Q: What is the target, and where does the antibody sit?

A: It is a structural protein of Alphalipothrixvirus SFV1, or possibly one domain of it. The site combines a helical surface with neighboring loops and strands. All structures and outcomes here are computed, and none is measured.

Q: The target sequence is: MSLSNYTIYLLKKYLDVEVKGNAINIYNFKRLSVEDLNGYVVITAFFEWGLIRKHYEKLIFIISNQNVTLDIHGMTLRFKGSVNIYSYGDYVTFVIYVYE

The starting antibody Fv, numbered sequentially along each chain, is: VH: EVQLQQSGPELVQPGASVKISCKTSGYTITPPYIHWVKQSHGKSLEWIGGINIFRGKTSYKQSFKDKATLTVDKSSSTAYMELNSLTSEDSAVYYCATTSSDYWGQGTLVTVSA VL: DILLTQSPAILSVSPGERVSFSCRASQSENSALHWFQQRINGSPRLLIEYTSYRASGIPSRFSGSGSGTDFTLTINSVESEDIADYYCQQSNNYKTTFGSGTKLEIK

This is the structural model for those sequences.
Amino acid sequence: MSLSNYTIYLLKKYLDVEVKGNAINIYNFKRLSVEDLNGYVVITAFFEWGLIRKHYEKLIFIISNQNVTLDIHGMTLRFKGSVNIYSYGDYVTFVIYVYE
Amino acid sequence: EVQLQQSGPELVQPGASVKISCKTSGYTITPPYIHWVKQSHGKSLEWIGGINIFRGKTSYKQSFKDKATLTVDKSSSTAYMELNSLTSEDSAVYYCATTSSDYWGQGTLVTVSA
Amino acid sequence: DILLTQSPAILSVSPGERVSFSCRASQSENSALHWFQQRINGSPRLLIEYTSYRASGIPSRFSGSGSGTDFTLTINSVESEDIADYYCQQSNNYKTTFGSGTKLEIK
Repeated sequence: MSLSNYTIYLLKKYLDVEVKGNAINIYNFKRLSVEDLNGYVVITAFFEWGLIRKHYEKLIFIISNQNVTLDIHGMTLRFKGSVNIYSYGDYVTFVIYVYE
Repeated sequence: EVQLQQSGPELVQPGASVKISCKTSGYTITPPYIHWVKQSHGKSLEWIGGINIFRGKTSYKQSFKDKATLTVDKSSSTAYMELNSLTSEDSAVYYCATTSSDYWGQGTLVTVSA
Repeated sequence: DILLTQSPAILSVSPGERVSFSCRASQSENSALHWFQQRINGSPRLLIEYTSYRASGIPSRFSGSGSGTDFTLTINSVESEDIADYYCQQSNNYKTTFGSGTKLEIK
């Protein structure tokens, strides 16, 4: 299964998003930060755009076992599933499967 | 905070073209998508189309596909709508709005007079 | 294309009354439905985002509900400042549709 329609709506509200099935491409990608914190994997994707005035956004995944917490602009969503991340320079692809 | 500022009113003759601007301002997020909406006097809101301001990808309501052209100037974060071959039926207030329509421009009055 | 039908075209109520606005979609789709207020000579103002989420700064007397094809905006206790036209909107990244609108009048 894929992300909920509300989660997709939130991503598109704050980011330049293209959805192809379970793959989610997000443009204006800058870097990825991965931290292993006491049994949790915290993945932060950073986004930045603008020429003179820089605009910033981030996505935070907190993963323990199959439990995923996703933070979009301060709004927290939780699901059981898997997240695979692939970066391609100026965009990142999240391949997300939701189990329940 | 996102604020949308539109260009001023236009009085034009039939057959002419008009180009309306919509500029985001302030220190906050440039919205990823801008919609354009028509409101004729005493009538409801009618969606014209939208544009992704990062990549310039457009979407149009079919009835406006040959009437409206949406563009963006990425360096100034300004969206534009050009209306061509104007008739009296194009007289309306035109709005721009953000992705979720949580911010609207003040509207641009276009009057097409003979 | 999806059609959004709002009925009735005019609602006339007394101050303090509860009023509900109806919006019906021609098809059931998984897309965002929003509610807007437009006062005379004003720009539209977002009231309810994604069916039931109140927009920032919107009084708690406004609420939204619905699913499938049937959606409702409710004003729990109407105030004189609520005189306006009310629109529903259904949208995704690439397409947007507006309802026909309902005018609220206060007796």

Light H34, in CDR-L1, rests against target Y9. Does H34F push predicted affinity up or down?

A: Neither, it seems. Phenylalanine also rests against Y9, suggesting that either ring serves here. The starting design remains the parent, the best so far.

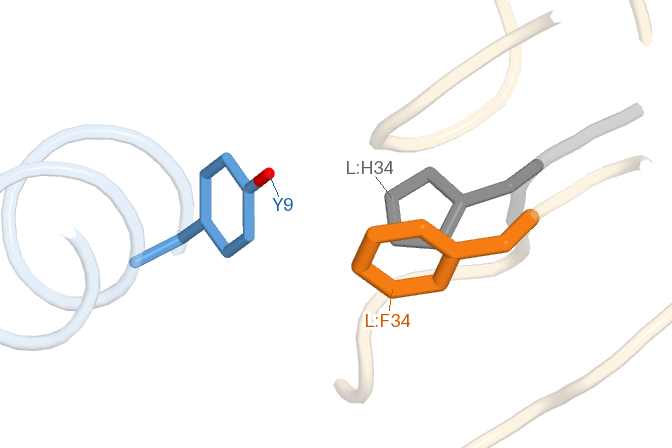
Light H34F beside target Y9, with the old side chain gray, the new one orange and target residues blue. Dashes in these pictures mark polar contacts in a single prediction; the text follows the consensus of the predictions, so the two can differ.

Q: Heavy S100, in CDR-H3, lies against target Y9 and K13. Is S100D bad news for binding?

A: Yes, predicted binding suffers. The variant cannot be placed reliably, so its contacts are unknown. Despite the nearby lysine, burying a carboxylate may cost too much.

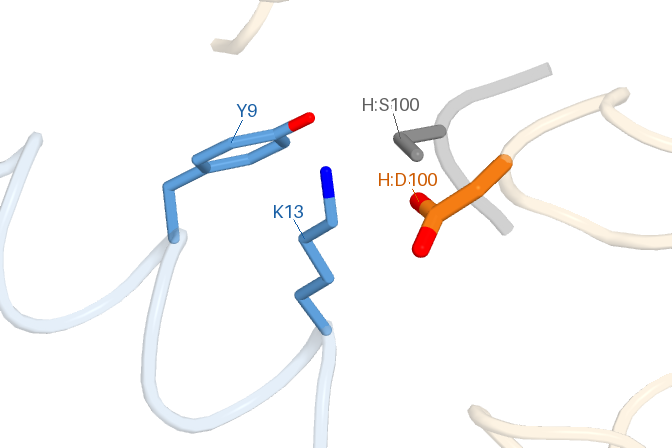
Heavy S100D with target Y9 and K13.

Q: Heavy Y27, in CDR-H1, touches target R53. Is heavy Y27F+S100Y an upgrade?

A: No, a predicted downgrade, with an uncertain pose. Tyrosine may crowd the space serine occupies by Y9 and K13, but either mutation could be responsible.

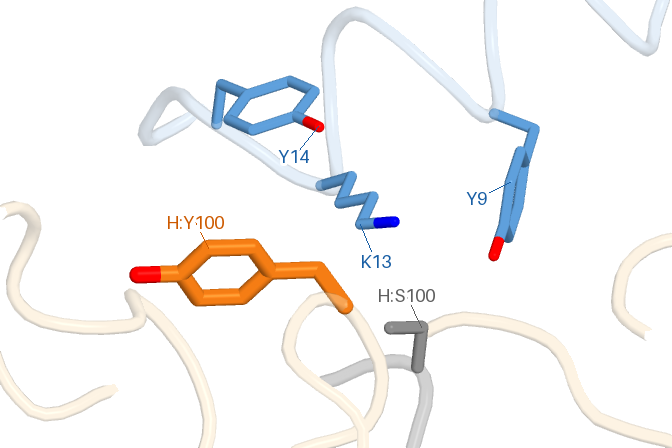
Heavy S100Y, laid onto the parent's pose, with target Y9, K13 and Y14.

Q: Light Y50, in CDR-L2, lies against target Y6 and Y9 and hydrogen-bonds to the Y6 backbone. Which way does Y50H move affinity?

A: Far down, in the prediction, and no dependable pose emerges. Histidine is probably too short to reach that backbone while covering both rings.

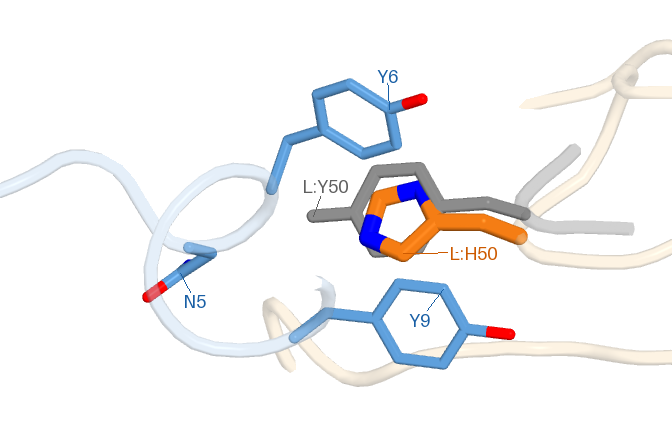
Light Y50H with target N5, Y6 and Y9.

Q: Heavy T28, in CDR-H1, has a backbone hydrogen bond to target H55, and light Y53, in CDR-L2, touches target Y6. Does heavy T28Q + light Y53D hurt?

A: Yes, expected binding falls, and the pose is unresolved. Trading a ring for a charge beside Y6 is a plausible cause, though the mutations cannot be separated.

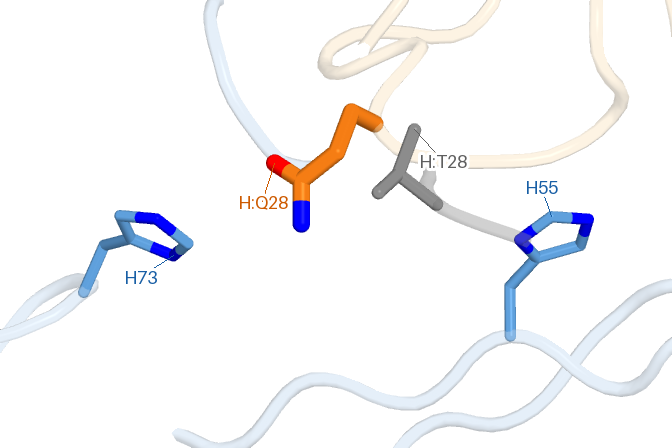
Heavy T28Q, laid onto the parent's pose, with target H55 and H73.

Q: Heavy P32, in CDR-H1, only grazes target L15. Is P32L an improvement?

A: More of a predicted sidegrade. Leucine reaches target L15 and W49, but heavy Y27 leaves R53 and light N93 loses its hydrogen bond to target K12. Gains and losses may cancel.

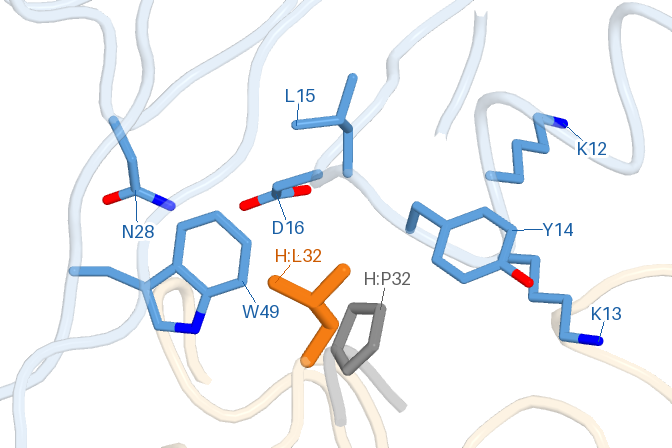
Heavy P32L with target residues including L15, D16 and W49.

Q: With that proline still by target L15 and the serine by Y9 and K13, does heavy P32Y+S100A raise or lower affinity?

A: It raises predicted affinity and becomes the parent. Heavy Y32 lies against target L15 and D16 and hydrogen-bonds to the backbone of K12 and L15. Heavy A100 touches K13, and heavy T30 gains contact with W49. The tyrosine's bonds could explain the gain, but this variant alone cannot divide the credit.

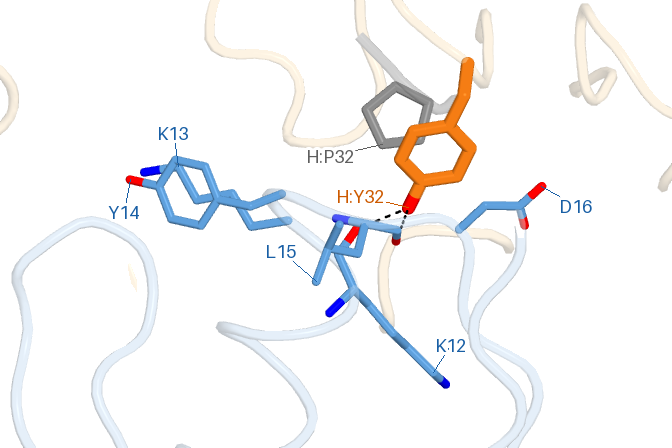
Heavy P32Y with target K12 through D16.

Q: Is heavy Y32N, replacing that backbone-bonded tyrosine, bad for binding?

A: Yes, modelled binding weakens. Asparagine keeps the L15 bond and D16 contact, but loses the K12 bond and the packing against L15. Heavy T30 also leaves W49, and light N30 loses packing against target N5. A short polar group apparently cannot span this site.

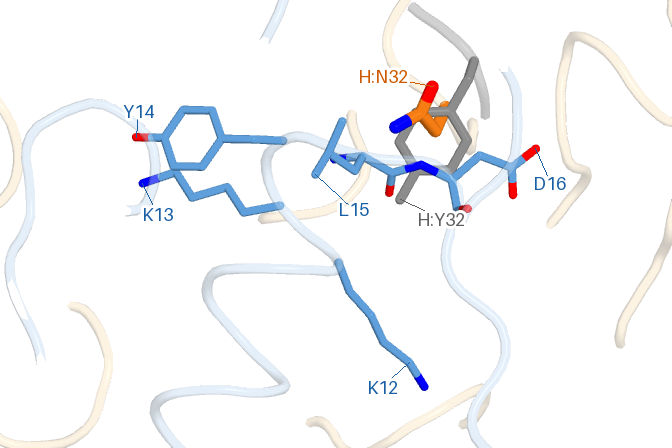
Heavy Y32N with target K12 through D16.

Q: Light Y50 still meets target Y6 and Y9. Is Y50R an upgrade?

A: No, a large predicted downgrade, without a trustworthy pose. Arginine has length, but probably cannot replace a rigid ring with a hydroxyl at its tip.

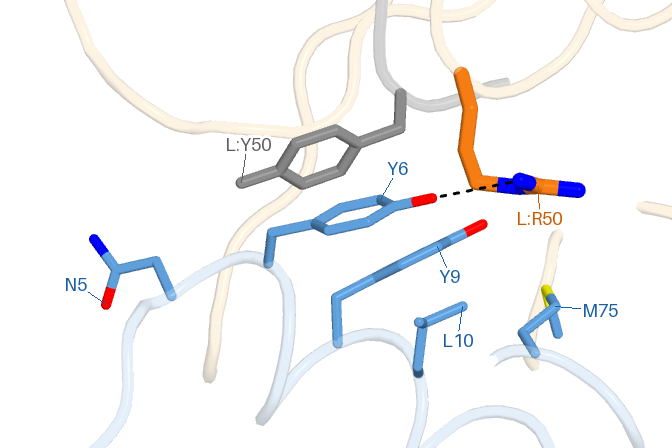
Light Y50R with target residues including Y6, Y9 and L10.

Q: Light H34 touches target Y9, while light framework E49 hydrogen-bonds to Y9 and forms a salt bridge with K13. Does light H34I+E49W send affinity up or down?

A: Down, as computed. Isoleucine hardly reaches Y9, while tryptophan covers Y9, L10 and K13 without glutamate's polar bonds. Heavy D102 pairs with K13 instead, and heavy A100 and light N93 lose some packing. Added bulk seems not to repay the losses, though neither mutation is isolated.

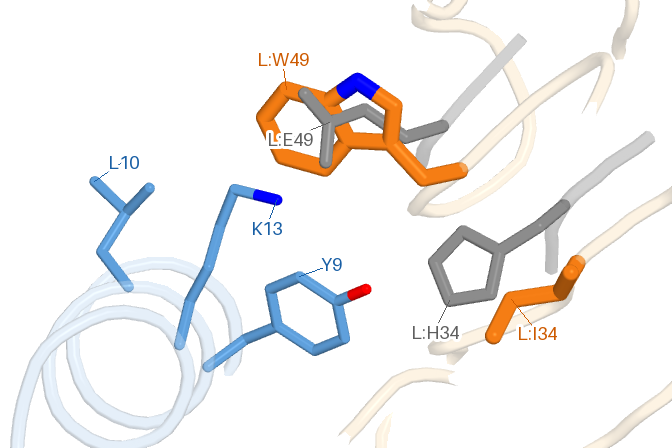
Light H34I+E49W with target Y9, L10 and K13.

Q: Heavy T99, in CDR-H3, just brushes target K12. Is T99Y bad news?

A: No, good news: predicted binding rises, and this becomes the parent. Tyrosine settles against K12, light Y50 gains contact with N5, and light N93 loses packing against K12. The longer side chain likely fills space along the lysine.

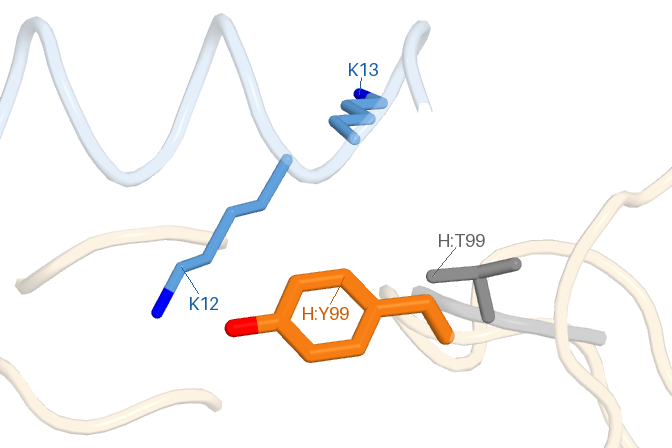
Heavy T99Y with target K12 and K13.

Q: Light N30, in CDR-L1, has a backbone hydrogen bond to target N5. Is N30D a step up?

A: A step sideways in the prediction, so the parent stays. Aspartate keeps that bond and adds hydrogen bonding and packing with N5. The contacts do not explain why this brings no gain.

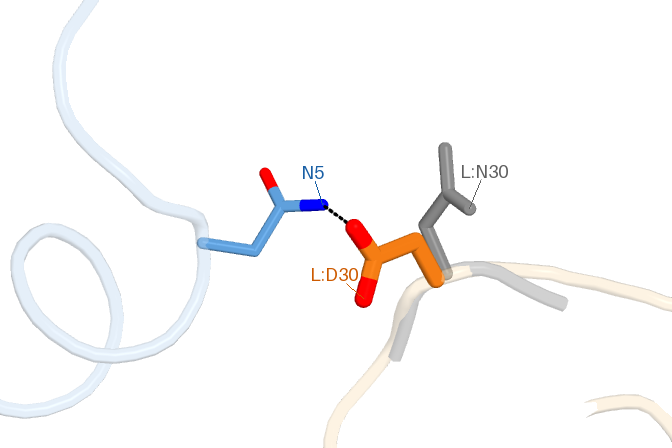
Light N30D with target N5.

Q: Heavy Y32 bonds to the target backbone at K12 and L15. Which way does Y32F shift affinity?

A: Down, by prediction. Phenylalanine touches target Y14, L15, D16 and W49, but the hydrogen bonds vanish. Since only the hydroxyl is removed, it appears to matter beyond the ring's packing.

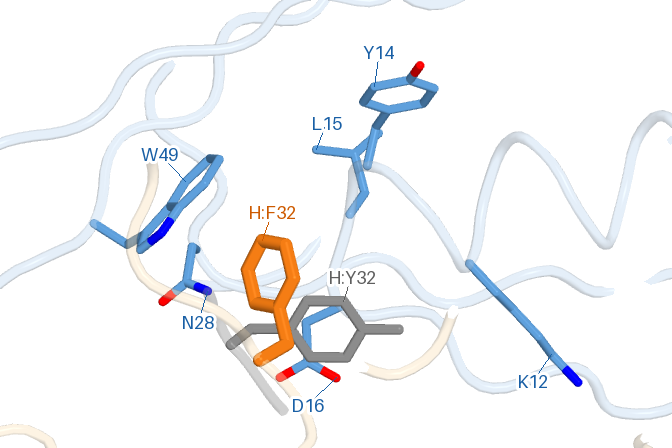
Heavy Y32F with target residues including K12, L15, D16 and W49.

Q: Heavy P31, in CDR-H1, skims target W49. Light Y94, in CDR-L3, lies against target K12 and hydrogen-bonds to the V17 backbone. Does heavy P31I + light Y94K harm binding?

A: Yes, expected binding drops. Isoleucine still only skims W49, lysine finds no lasting contact, and heavy T30 loses its backbone bond to W49. Either the missing tyrosine or an altered heavy loop could account for it.

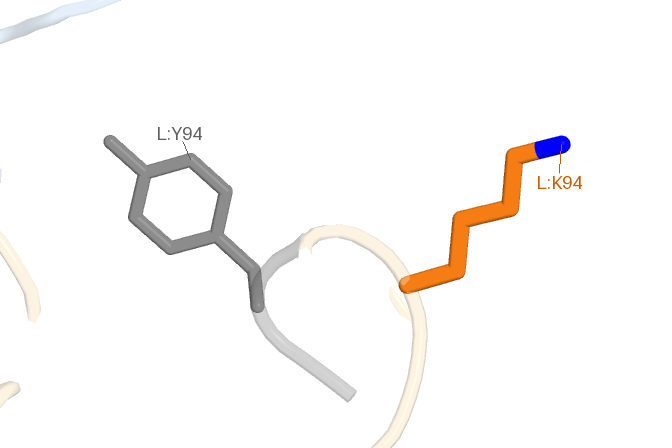
Light Y94K, with the parent laid onto the variant's pose and no target residue near enough to draw.

Q: Heavy Y99 rests on target K12. Is Y99Q an upgrade?

A: No, a predicted sidegrade, and tyrosine stays. Glutamine hydrogen-bonds to the target K13 backbone instead, so a long neutral side chain seems to serve without a ring.

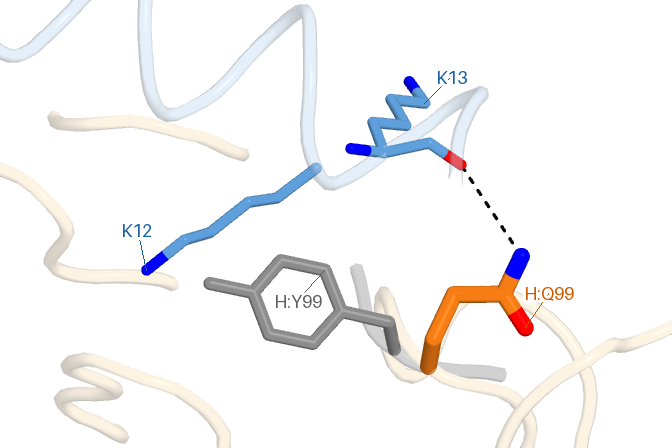
Heavy Y99Q with target K12 and K13.

Q: Light S91, in CDR-L3, has no consistent target contact. Does S91F push affinity up or down?

A: Up, as modelled, making this the parent. Phenylalanine meets target Y9, and light H34 gains a hydrogen bond to Y9, although light Y50 leaves N5. The ring probably fills a gap around that tyrosine.

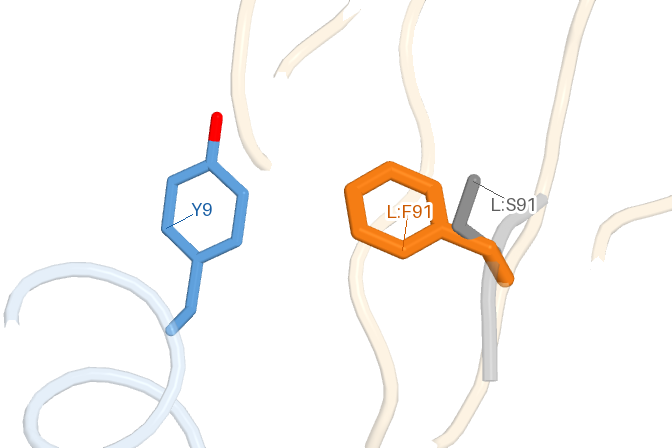
Light S91F with target Y9.

Q: Heavy Y99 now touches target K12 and K13. Is Y99R bad for binding?

A: Yes, predicted binding suffers greatly. Arginine still touches K12 but brings positive charge close to it. Light H34 loses its Y9 bond and light Y94 leaves K12 and V17, although heavy T30 gains a bond to H55. Since neutral glutamine is tolerated, repulsion is the likely cause.

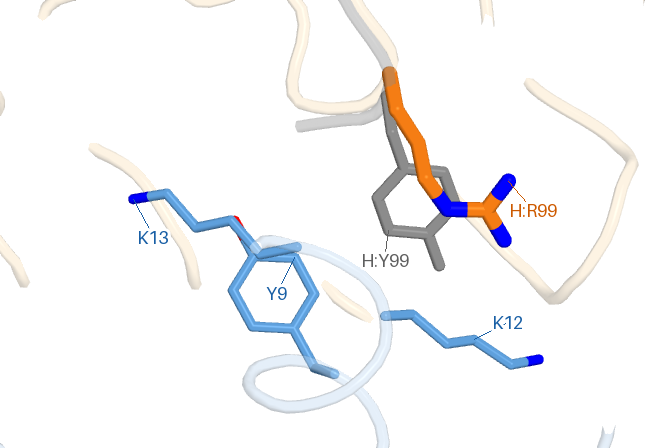
Heavy Y99R with target Y9, K12 and K13.

Q: Which design comes out best?

A: The one carrying heavy P32Y+T99Y+S100A and light S91F. It is predicted to bind far better than the start, with moderate confidence in its interface.

Its sequence is: VH: EVQLQQSGPELVQPGASVKISCKTSGYTITPYYIHWVKQSHGKSLEWIGGINIFRGKTSYKQSFKDKATLTVDKSSSTAYMELNSLTSEDSAVYYCATYASDYWGQGTLVTVSA VL: DILLTQSPAILSVSPGERVSFSCRASQSENSALHWFQQRINGSPRLLIEYTSYRASGIPSRFSGSGSGTDFTLTINSVESEDIADYYCQQFNNYKTTFGSGTKLEIK

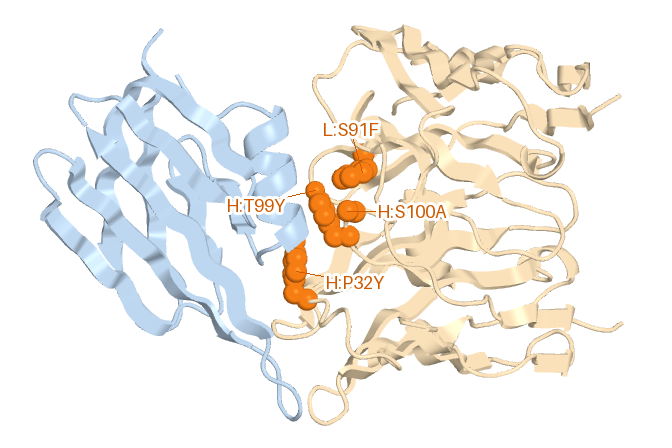
The final complex, with the target pale blue, the binder pale orange and side chains that differ from the start as orange spheres.

Q: What does this target want from a binder?

A: The predictions favor rings around target Y6 and Y9, especially tyrosine at light 50 and phenylalanine at light 91. They favor tyrosine at heavy 32, whose hydroxyl reaches the target backbone, and a long neutral residue at heavy 99 beside K12 and K13.

With less certainty, since these mutations come in pairs, they favor a small neutral residue at heavy 100, glutamate at light 49 for K13, and tyrosines at light 53 and 94. Heavy R55 and K57 form modelled salt bridges with target D16 and E18, but remain untested.

The predictions argue against positive charge at heavy 99, aspartate at heavy 100, histidine or arginine at light 50, and losing the ring or hydroxyl at heavy 32.